User: One aspartate on a loop of this target stands out, because an arginine from a nanobody pairs with it in a salt bridge. The target is the N-terminal domain of a resolvase from an unclassified Mesorhizobium, and the nanobody is the starting point for a series of single substitutions.
Target sequence: MTAPHETALYVRCPNGDSNRESADDYSDVVTRLSPEWRVIVCKDQIQWILQRIDGKRHGRTRWVGRSYLRDRDALIQVCRTNLGEIDPIALSALSTLPEMIGVQS
Starting nanobody: DVQLVESGGGLVQPGGSLRLSCAASESISSLDPMAWYRQGPGEQRELVAVIYGQRYKTYADSVKGRFTISRDNAKNMVYLLMSNLRPEDTAVYYCNRLDGGPWGQGTQVTVSS
What holds the two together before anything changes?

Expert: The structures and the binding outcomes discussed here all come from a structure prediction model, not from measurement. Numbering runs sequentially along each chain. The aspartate is the target's Asp28, and its partner is the binder's Arg55 in CDR2. Nearby in CDR2, Tyr52 lies against the target's Val30 and Leu97 and hydrogen-bonds to Thr96, Gln54 pairs with Ser27 backbone to backbone, Tyr56 covers Val41 and Ile101, and Thr58 meets Pro98. From CDR1, Leu31 rests on Val29. From CDR3, Leu98 sits on Ala93 and Thr96, and Asp99 reaches Ile89. Framework Leu47 also touches Thr96.

User: Take Tyr56, on Val41 and Ile101. The first candidate is Y56S, which swaps a large aromatic side chain for a small polar one. How does it fare?

Expert: Y56S is expected to reduce affinity, so the starting design remains the working design. The model gives Ser56 no settled position. Serine is probably too small to cover the nonpolar patch that tyrosine covers.

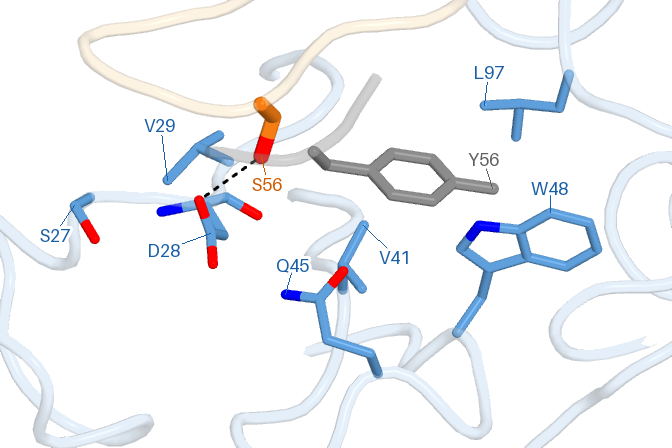
Close-up of Y56S, with the old side chain in gray, the new one in orange and the target's Ser27, Asp28, Val29, Val41, Gln45, Trp48 and Leu97 in blue. Each close-up shows one of several predicted models, with close polar atoms joined by dashes; the text goes by what most predictions agree on, which may be fewer bonds.

User: Then what about Y56L? Leucine gives up the ring and hydroxyl but stays nonpolar against Val41 and Ile101.

Expert: By the model, this candidate is less likely to bind than the working design, which stays unchanged. Leu56 has no reliable placement either. A nonpolar side chain alone does not seem to be enough here, and the aromatic ring may matter.

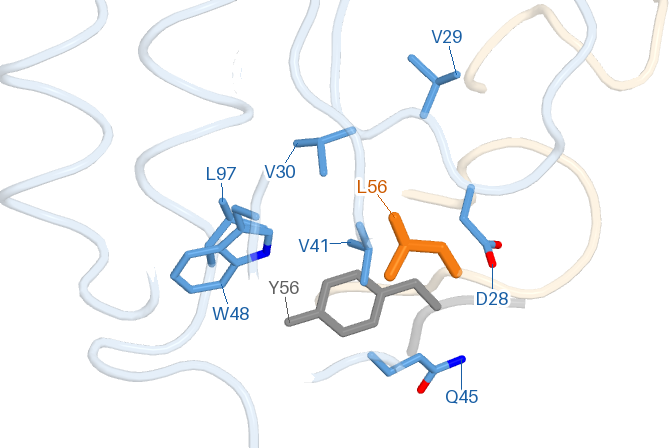
Close-up of Y56L with the target's Asp28, Val29, Val30, Val41, Gln45, Trp48 and Leu97.

User: Next is R55G. Arg55 forms the salt bridge with Asp28, lies against it, and also hydrogen-bonds to it through its own backbone. Glycine keeps a backbone but has no side chain.

Expert: Affinity is expected to fall with R55G, and the substitution is not kept. Gly55 is not confidently placed. The likely reason is the lost positive charge, since glycine has nothing to pair with the acidic Asp28.

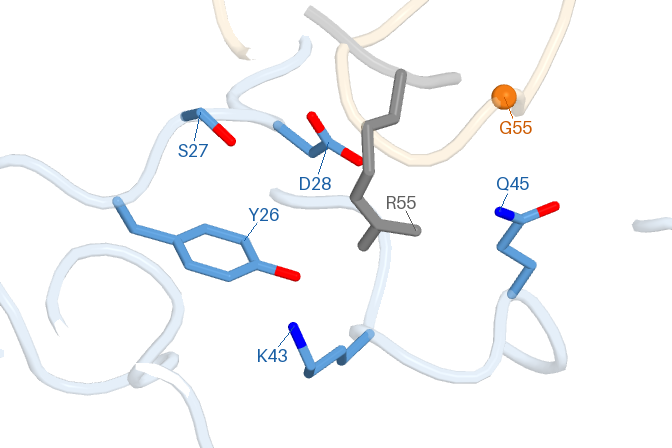
Close-up of R55G with the target's Tyr26, Ser27, Asp28, Lys43 and Gln45.

User: Consider Y52R. Tyr52 packs against Val30 and Leu97, and it hydrogen-bonds to both the side chain and the backbone of Thr96. Arginine is long and can hydrogen-bond, but it is charged.

Expert: Y52R is less likely to bind, by the model, so Tyr52 stays in the working design. No dependable contacts are predicted for Arg52. Arginine probably makes a poor substitute for an aromatic ring between two nonpolar residues.

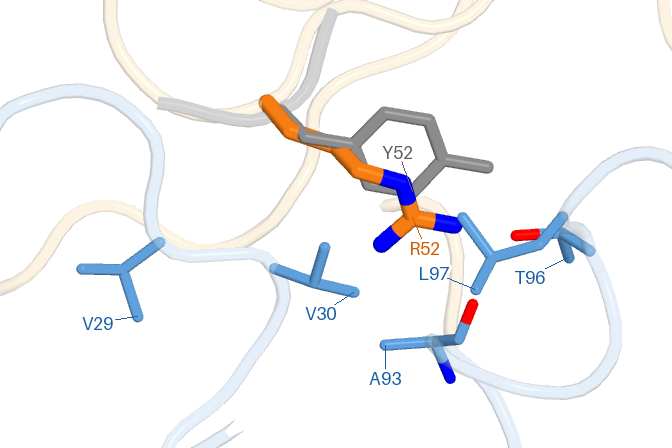
Close-up of Y52R, laid onto the earlier design's pose, with the target's Val29, Val30, Ala93, Thr96 and Leu97.

User: Back to position 56 with Y56R. The tyrosine still covers Val41 and Ile101, and the newcomer is long and positively charged.

Expert: The model expects reduced affinity, and the working design does not change. Arg56 is left without a confident position. A charge facing Val41 and Ile101 is likely to be unfavorable.

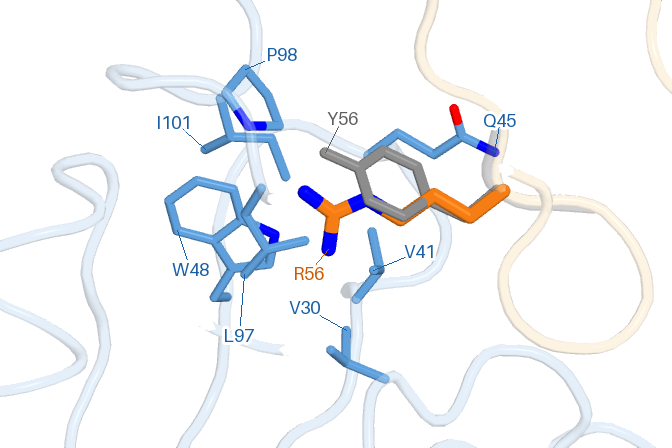
Close-up of Y56R, laid onto the earlier design's pose, with the target's Val30, Val41, Gln45, Trp48, Leu97, Pro98 and Ile101.

User: Y56H keeps a ring at that spot, though a smaller and more polar one. Does that preserve what tyrosine does with Val41 and Ile101?

Expert: Apparently not: Y56H is predicted to bind less well than the working design, and it is dropped. The model cannot place His56 with confidence. Being aromatic is not sufficient, perhaps because histidine's ring is smaller and more polar.

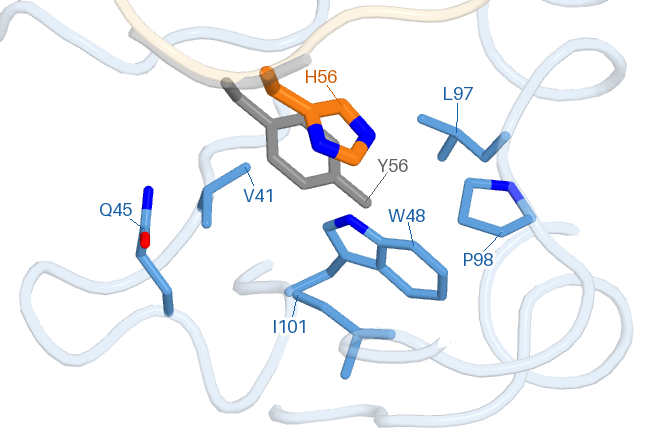
Close-up of Y56H with the target's Val41, Gln45, Trp48, Leu97, Pro98 and Ile101.

User: And Y56I, a branched nonpolar side chain in place of the tyrosine on Val41 and Ile101?

Expert: This one is also expected to reduce affinity, so Tyr56 is retained. Ile56 has no trustworthy placement. As with leucine, the nonpolar character is there but the larger aromatic surface is gone, which may be the cost.

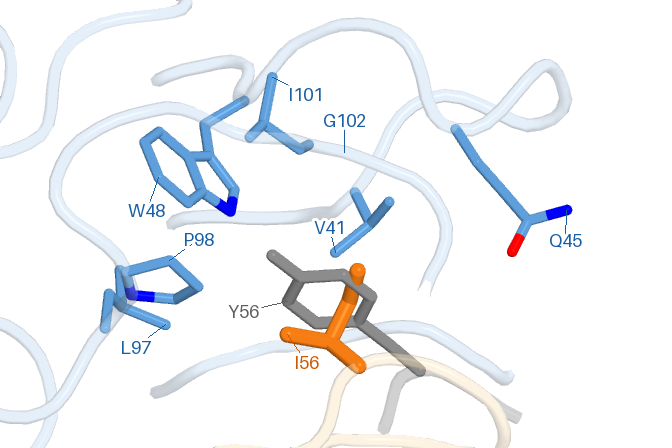
Close-up of Y56I with the target's Val41, Gln45, Trp48, Leu97, Pro98, Ile101 and Gly102.

User: Move to CDR1 with S30N. Ser30 has no steady contact with the target. Asparagine is larger and still polar and uncharged.

Expert: S30N is expected to enhance affinity, and it becomes part of the working design. Asn30 makes only slight contact with Ser27 and Val29, while the unchanged Tyr56 now also lies against Trp48. Asparagine's extra length may help it reach the target, but such light contacts do not fully explain the gain.

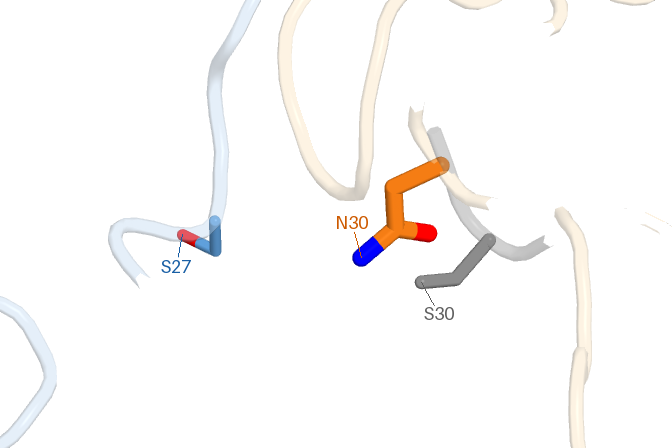
Close-up of S30N with the target's Ser27.

User: With Asn30 in place, the candidate is T58Y. Thr58, in CDR2, sits on Pro98. Tyrosine would bring a much larger aromatic side chain.

Expert: The model makes T58Y far less likely to bind than the working design, which keeps Thr58. No stable position emerges for Tyr58. The side chain may simply be too bulky for this spot beside Pro98.

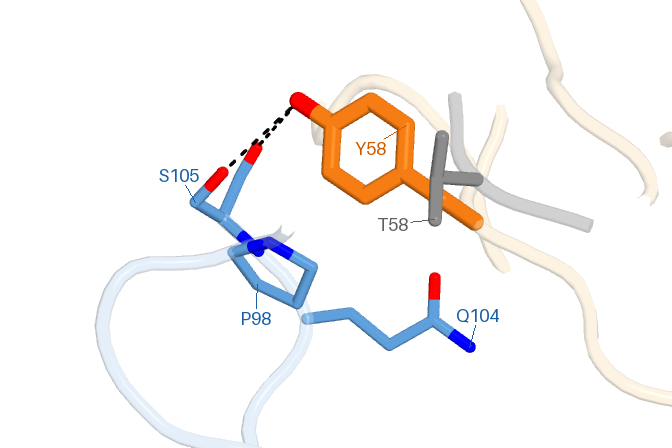
Close-up of T58Y with the target's Pro98, Gln104 and Ser105.

User: Now P33L in CDR1. Pro33 only grazes Val30, and leucine is a more flexible nonpolar side chain.

Expert: A large drop in affinity is expected, and P33L is discarded. Leu33 has no confident pose of its own. The contacts do not explain so large a loss, since the proline was touching very little.

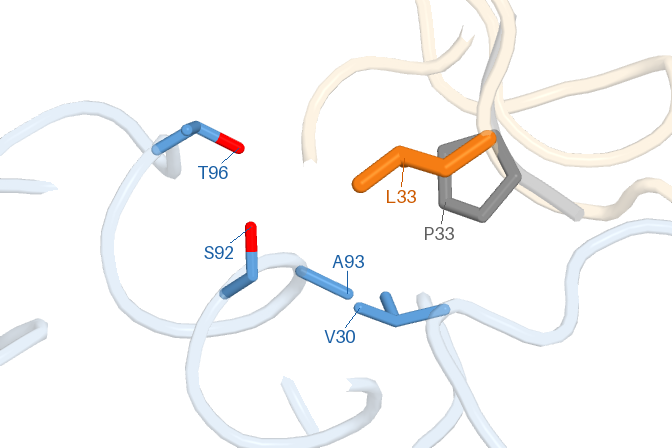
Close-up of P33L, laid onto the earlier design's pose, with the target's Val30, Ser92, Ala93 and Thr96.

User: In CDR3, L98K replaces a nonpolar side chain that rests on Ala93 and Thr96 with a positively charged one. What does the model say?

Expert: It says L98K is much less likely to bind, so Leu98 remains. Lys98 gets no clear placement. Putting a charge where leucine meets Ala93 probably sacrifices a nonpolar contact.

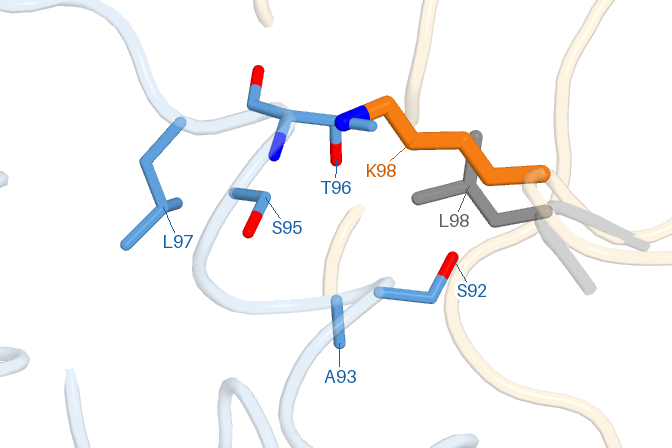
Close-up of L98K, laid onto the earlier design's pose, with the target's Ser92, Ala93, Ser95, Thr96 and Leu97.

User: Y52T returns to Tyr52, which in the working design packs on Val30 and Leu97 and hydrogen-bonds to Thr96's side chain. Threonine keeps a hydroxyl but is far smaller.

Expert: Y52T is expected to reduce affinity greatly, and it is not carried forward. Thr52 is not reliably positioned. A hydroxyl by itself does not appear to replace tyrosine, probably because the large ring surface is missing.

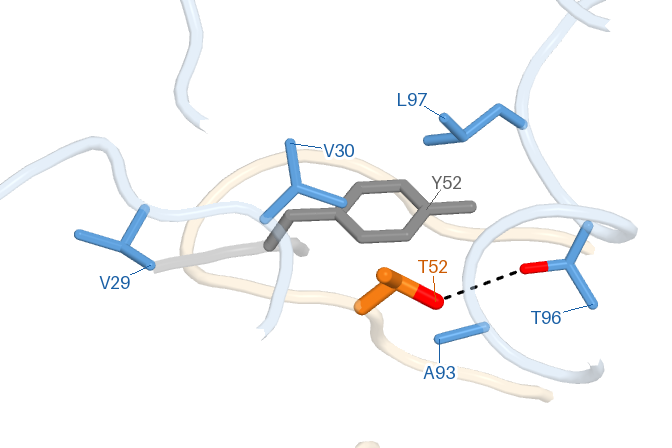
Close-up of Y52T with the target's Val29, Val30, Ala93, Thr96 and Leu97.

User: What about Y56M? In the working design, Tyr56 touches Val41, Trp48 and Ile101. Methionine is long, flexible and nonpolar.

Expert: By the model, Y56M is far less likely to bind, and the tyrosine stays. Met56 lacks a confident placement. Length and nonpolar character together still seem to fall short of the aromatic ring.

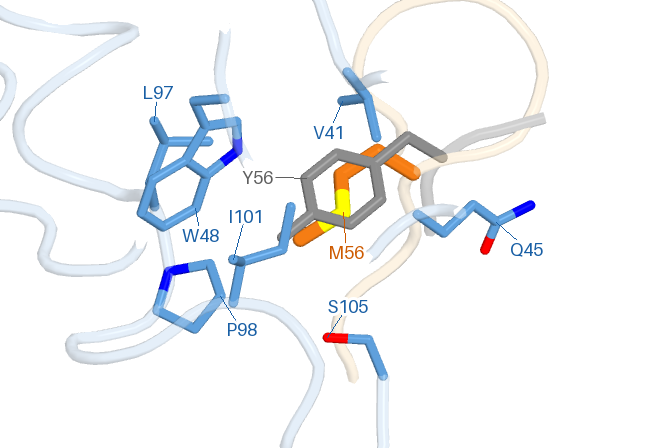
Close-up of Y56M with the target's Val41, Gln45, Trp48, Leu97, Pro98, Ile101 and Ser105.

User: Y56K puts a long, positively charged chain at the same place, facing Val41, Trp48 and Ile101.

Expert: Affinity is expected to drop sharply, leaving the working design as it is. Lys56 finds no settled position. Lysine brings charge and no ring, a likely mismatch for this largely nonpolar surface.

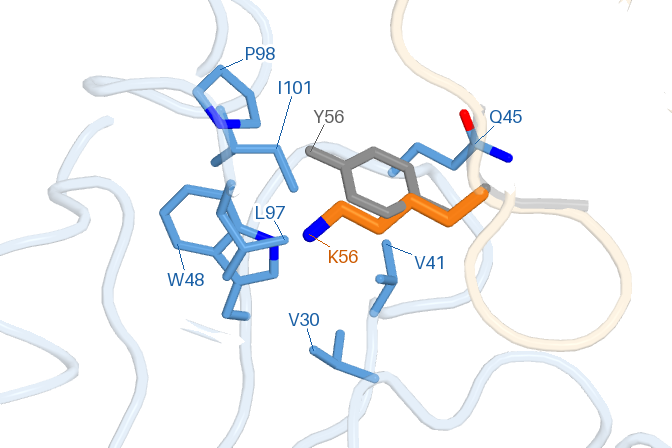
Close-up of Y56K, laid onto the earlier design's pose, with the target's Val30, Val41, Gln45, Trp48, Leu97, Pro98 and Ile101.

User: At position 58, T58V trades threonine's hydroxyl for a methyl group, at nearly the same size. Thr58 still sits on Pro98.

Expert: T58V is more likely to bind, by the model, and joins S30N in the working design. Val58 keeps the contact with Pro98. Removing a polar group beside a nonpolar proline, without adding bulk, may account for the improvement.

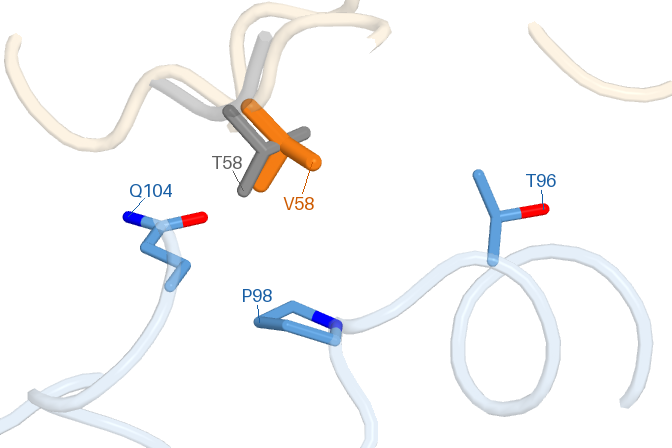
Close-up of T58V with the target's Thr96, Pro98 and Gln104.

User: P33I revisits Pro33, which makes slight contact with Val30 and Ala93 in the current working design. Isoleucine is nonpolar and branched.

Expert: The model expects P33I to enhance affinity, so it is carried forward with S30N and T58V. Ile33 now packs firmly on Ala93, though Asp99 no longer packs against Ser92. The firmer nonpolar contact may help, but leucine is nonpolar too and fares badly here, so that property cannot be the whole explanation.

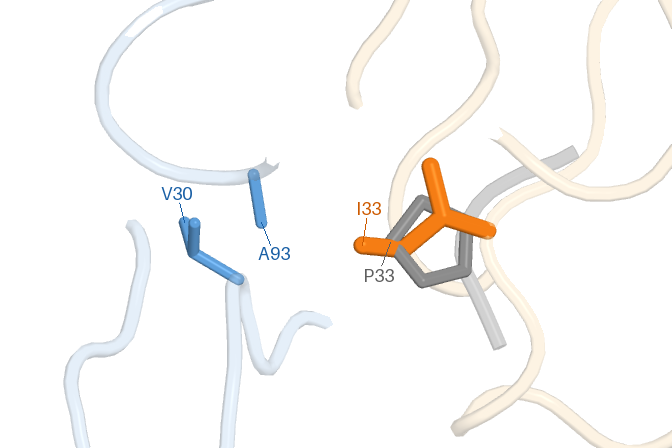
Close-up of P33I with the target's Val30 and Ala93.

User: Then S29T, also in CDR1. Ser29 has no steady contact with the target, and threonine adds just a methyl group.

Expert: Predicted affinity is about the same, so the working design keeps Ser29. Thr29 makes no steady contact either, which fits a position that seems to lie outside the interface.

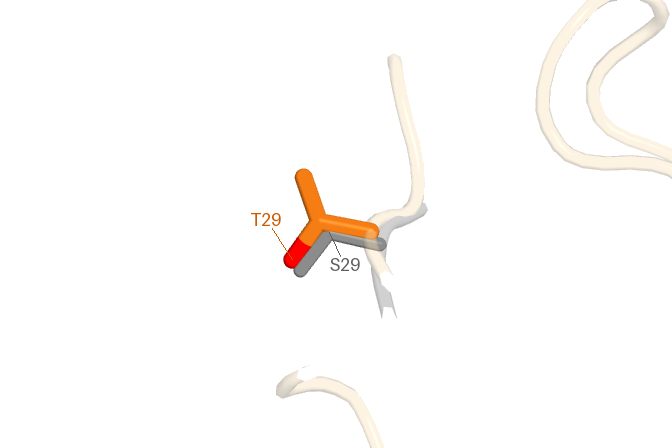
Close-up of S29T, where no target residue is close enough to be drawn.

User: Which design comes out best overall, and what does its interface look like?

Expert: The best is the working design carrying S30N, T58V and P33I. The model rates it far more likely to bind than the starting nanobody, with moderate confidence in the interface.
Best design: DVQLVESGGGLVQPGGSLRLSCAASESISNLDIMAWYRQGPGEQRELVAVIYGQRYKVYADSVKGRFTISRDNAKNMVYLLMSNLRPEDTAVYYCNRLDGGPWGQGTQVTVSS
Arg55 keeps its salt bridge with Asp28 and also hydrogen-bonds to the backbone of Lys43. Tyr52 packs on Val30, Ala93 and Leu97, and hydrogen-bonds to the backbone of Ala93 and Leu97. Tyr56 covers Val41, Leu97 and Ile101. Leu31 rests on Val29, Ile33 on Ala93, Val58 on Pro98 and Leu98 on Thr96. Asp99 hydrogen-bonds to Ser92, and framework Lys64 lies against Gln104.

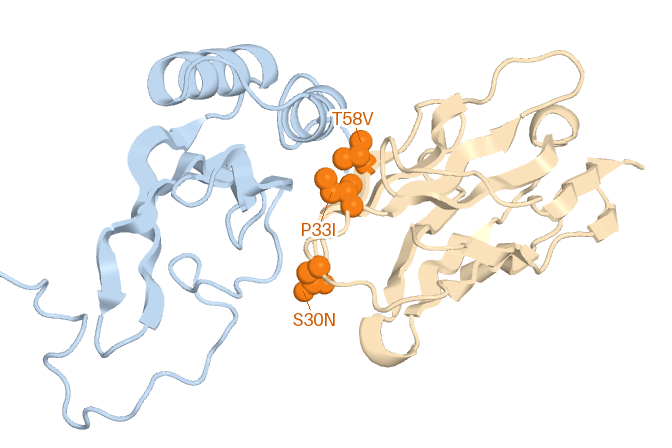
The whole final complex, with the target in pale blue, the binder in pale orange and the side chains that differ from the start as orange spheres.

User: So what does this target want from a binder?

Expert: The predictions favor a CDR2 that does most of the work. At position 56 they favor tyrosine over every replacement tried: small, nonpolar, charged, or histidine. At 52 they again favor tyrosine, with arginine and threonine both worse. At 55, a positive side chain suits Asp28, and glycine gives that up. At 58, something compact and nonpolar suits Pro98: valine improves on threonine, while tyrosine is much worse.

In CDR3, leucine at 98 is favored over lysine, the only alternative tested. In CDR1, asparagine is favored over serine at 30, though its contacts are slight. Position 33 favors isoleucine over proline but strongly disfavors leucine, so similar nonpolar residues should not be treated as interchangeable. Position 29 appears indifferent between serine and threonine.

What to avoid, then, is charge against the nonpolar patches at 52, 56 and 98, loss of the aromatic side chains at 52 and 56, and excess bulk at 58. These remain predicted preferences, and whether any of these designs really binds is unknown.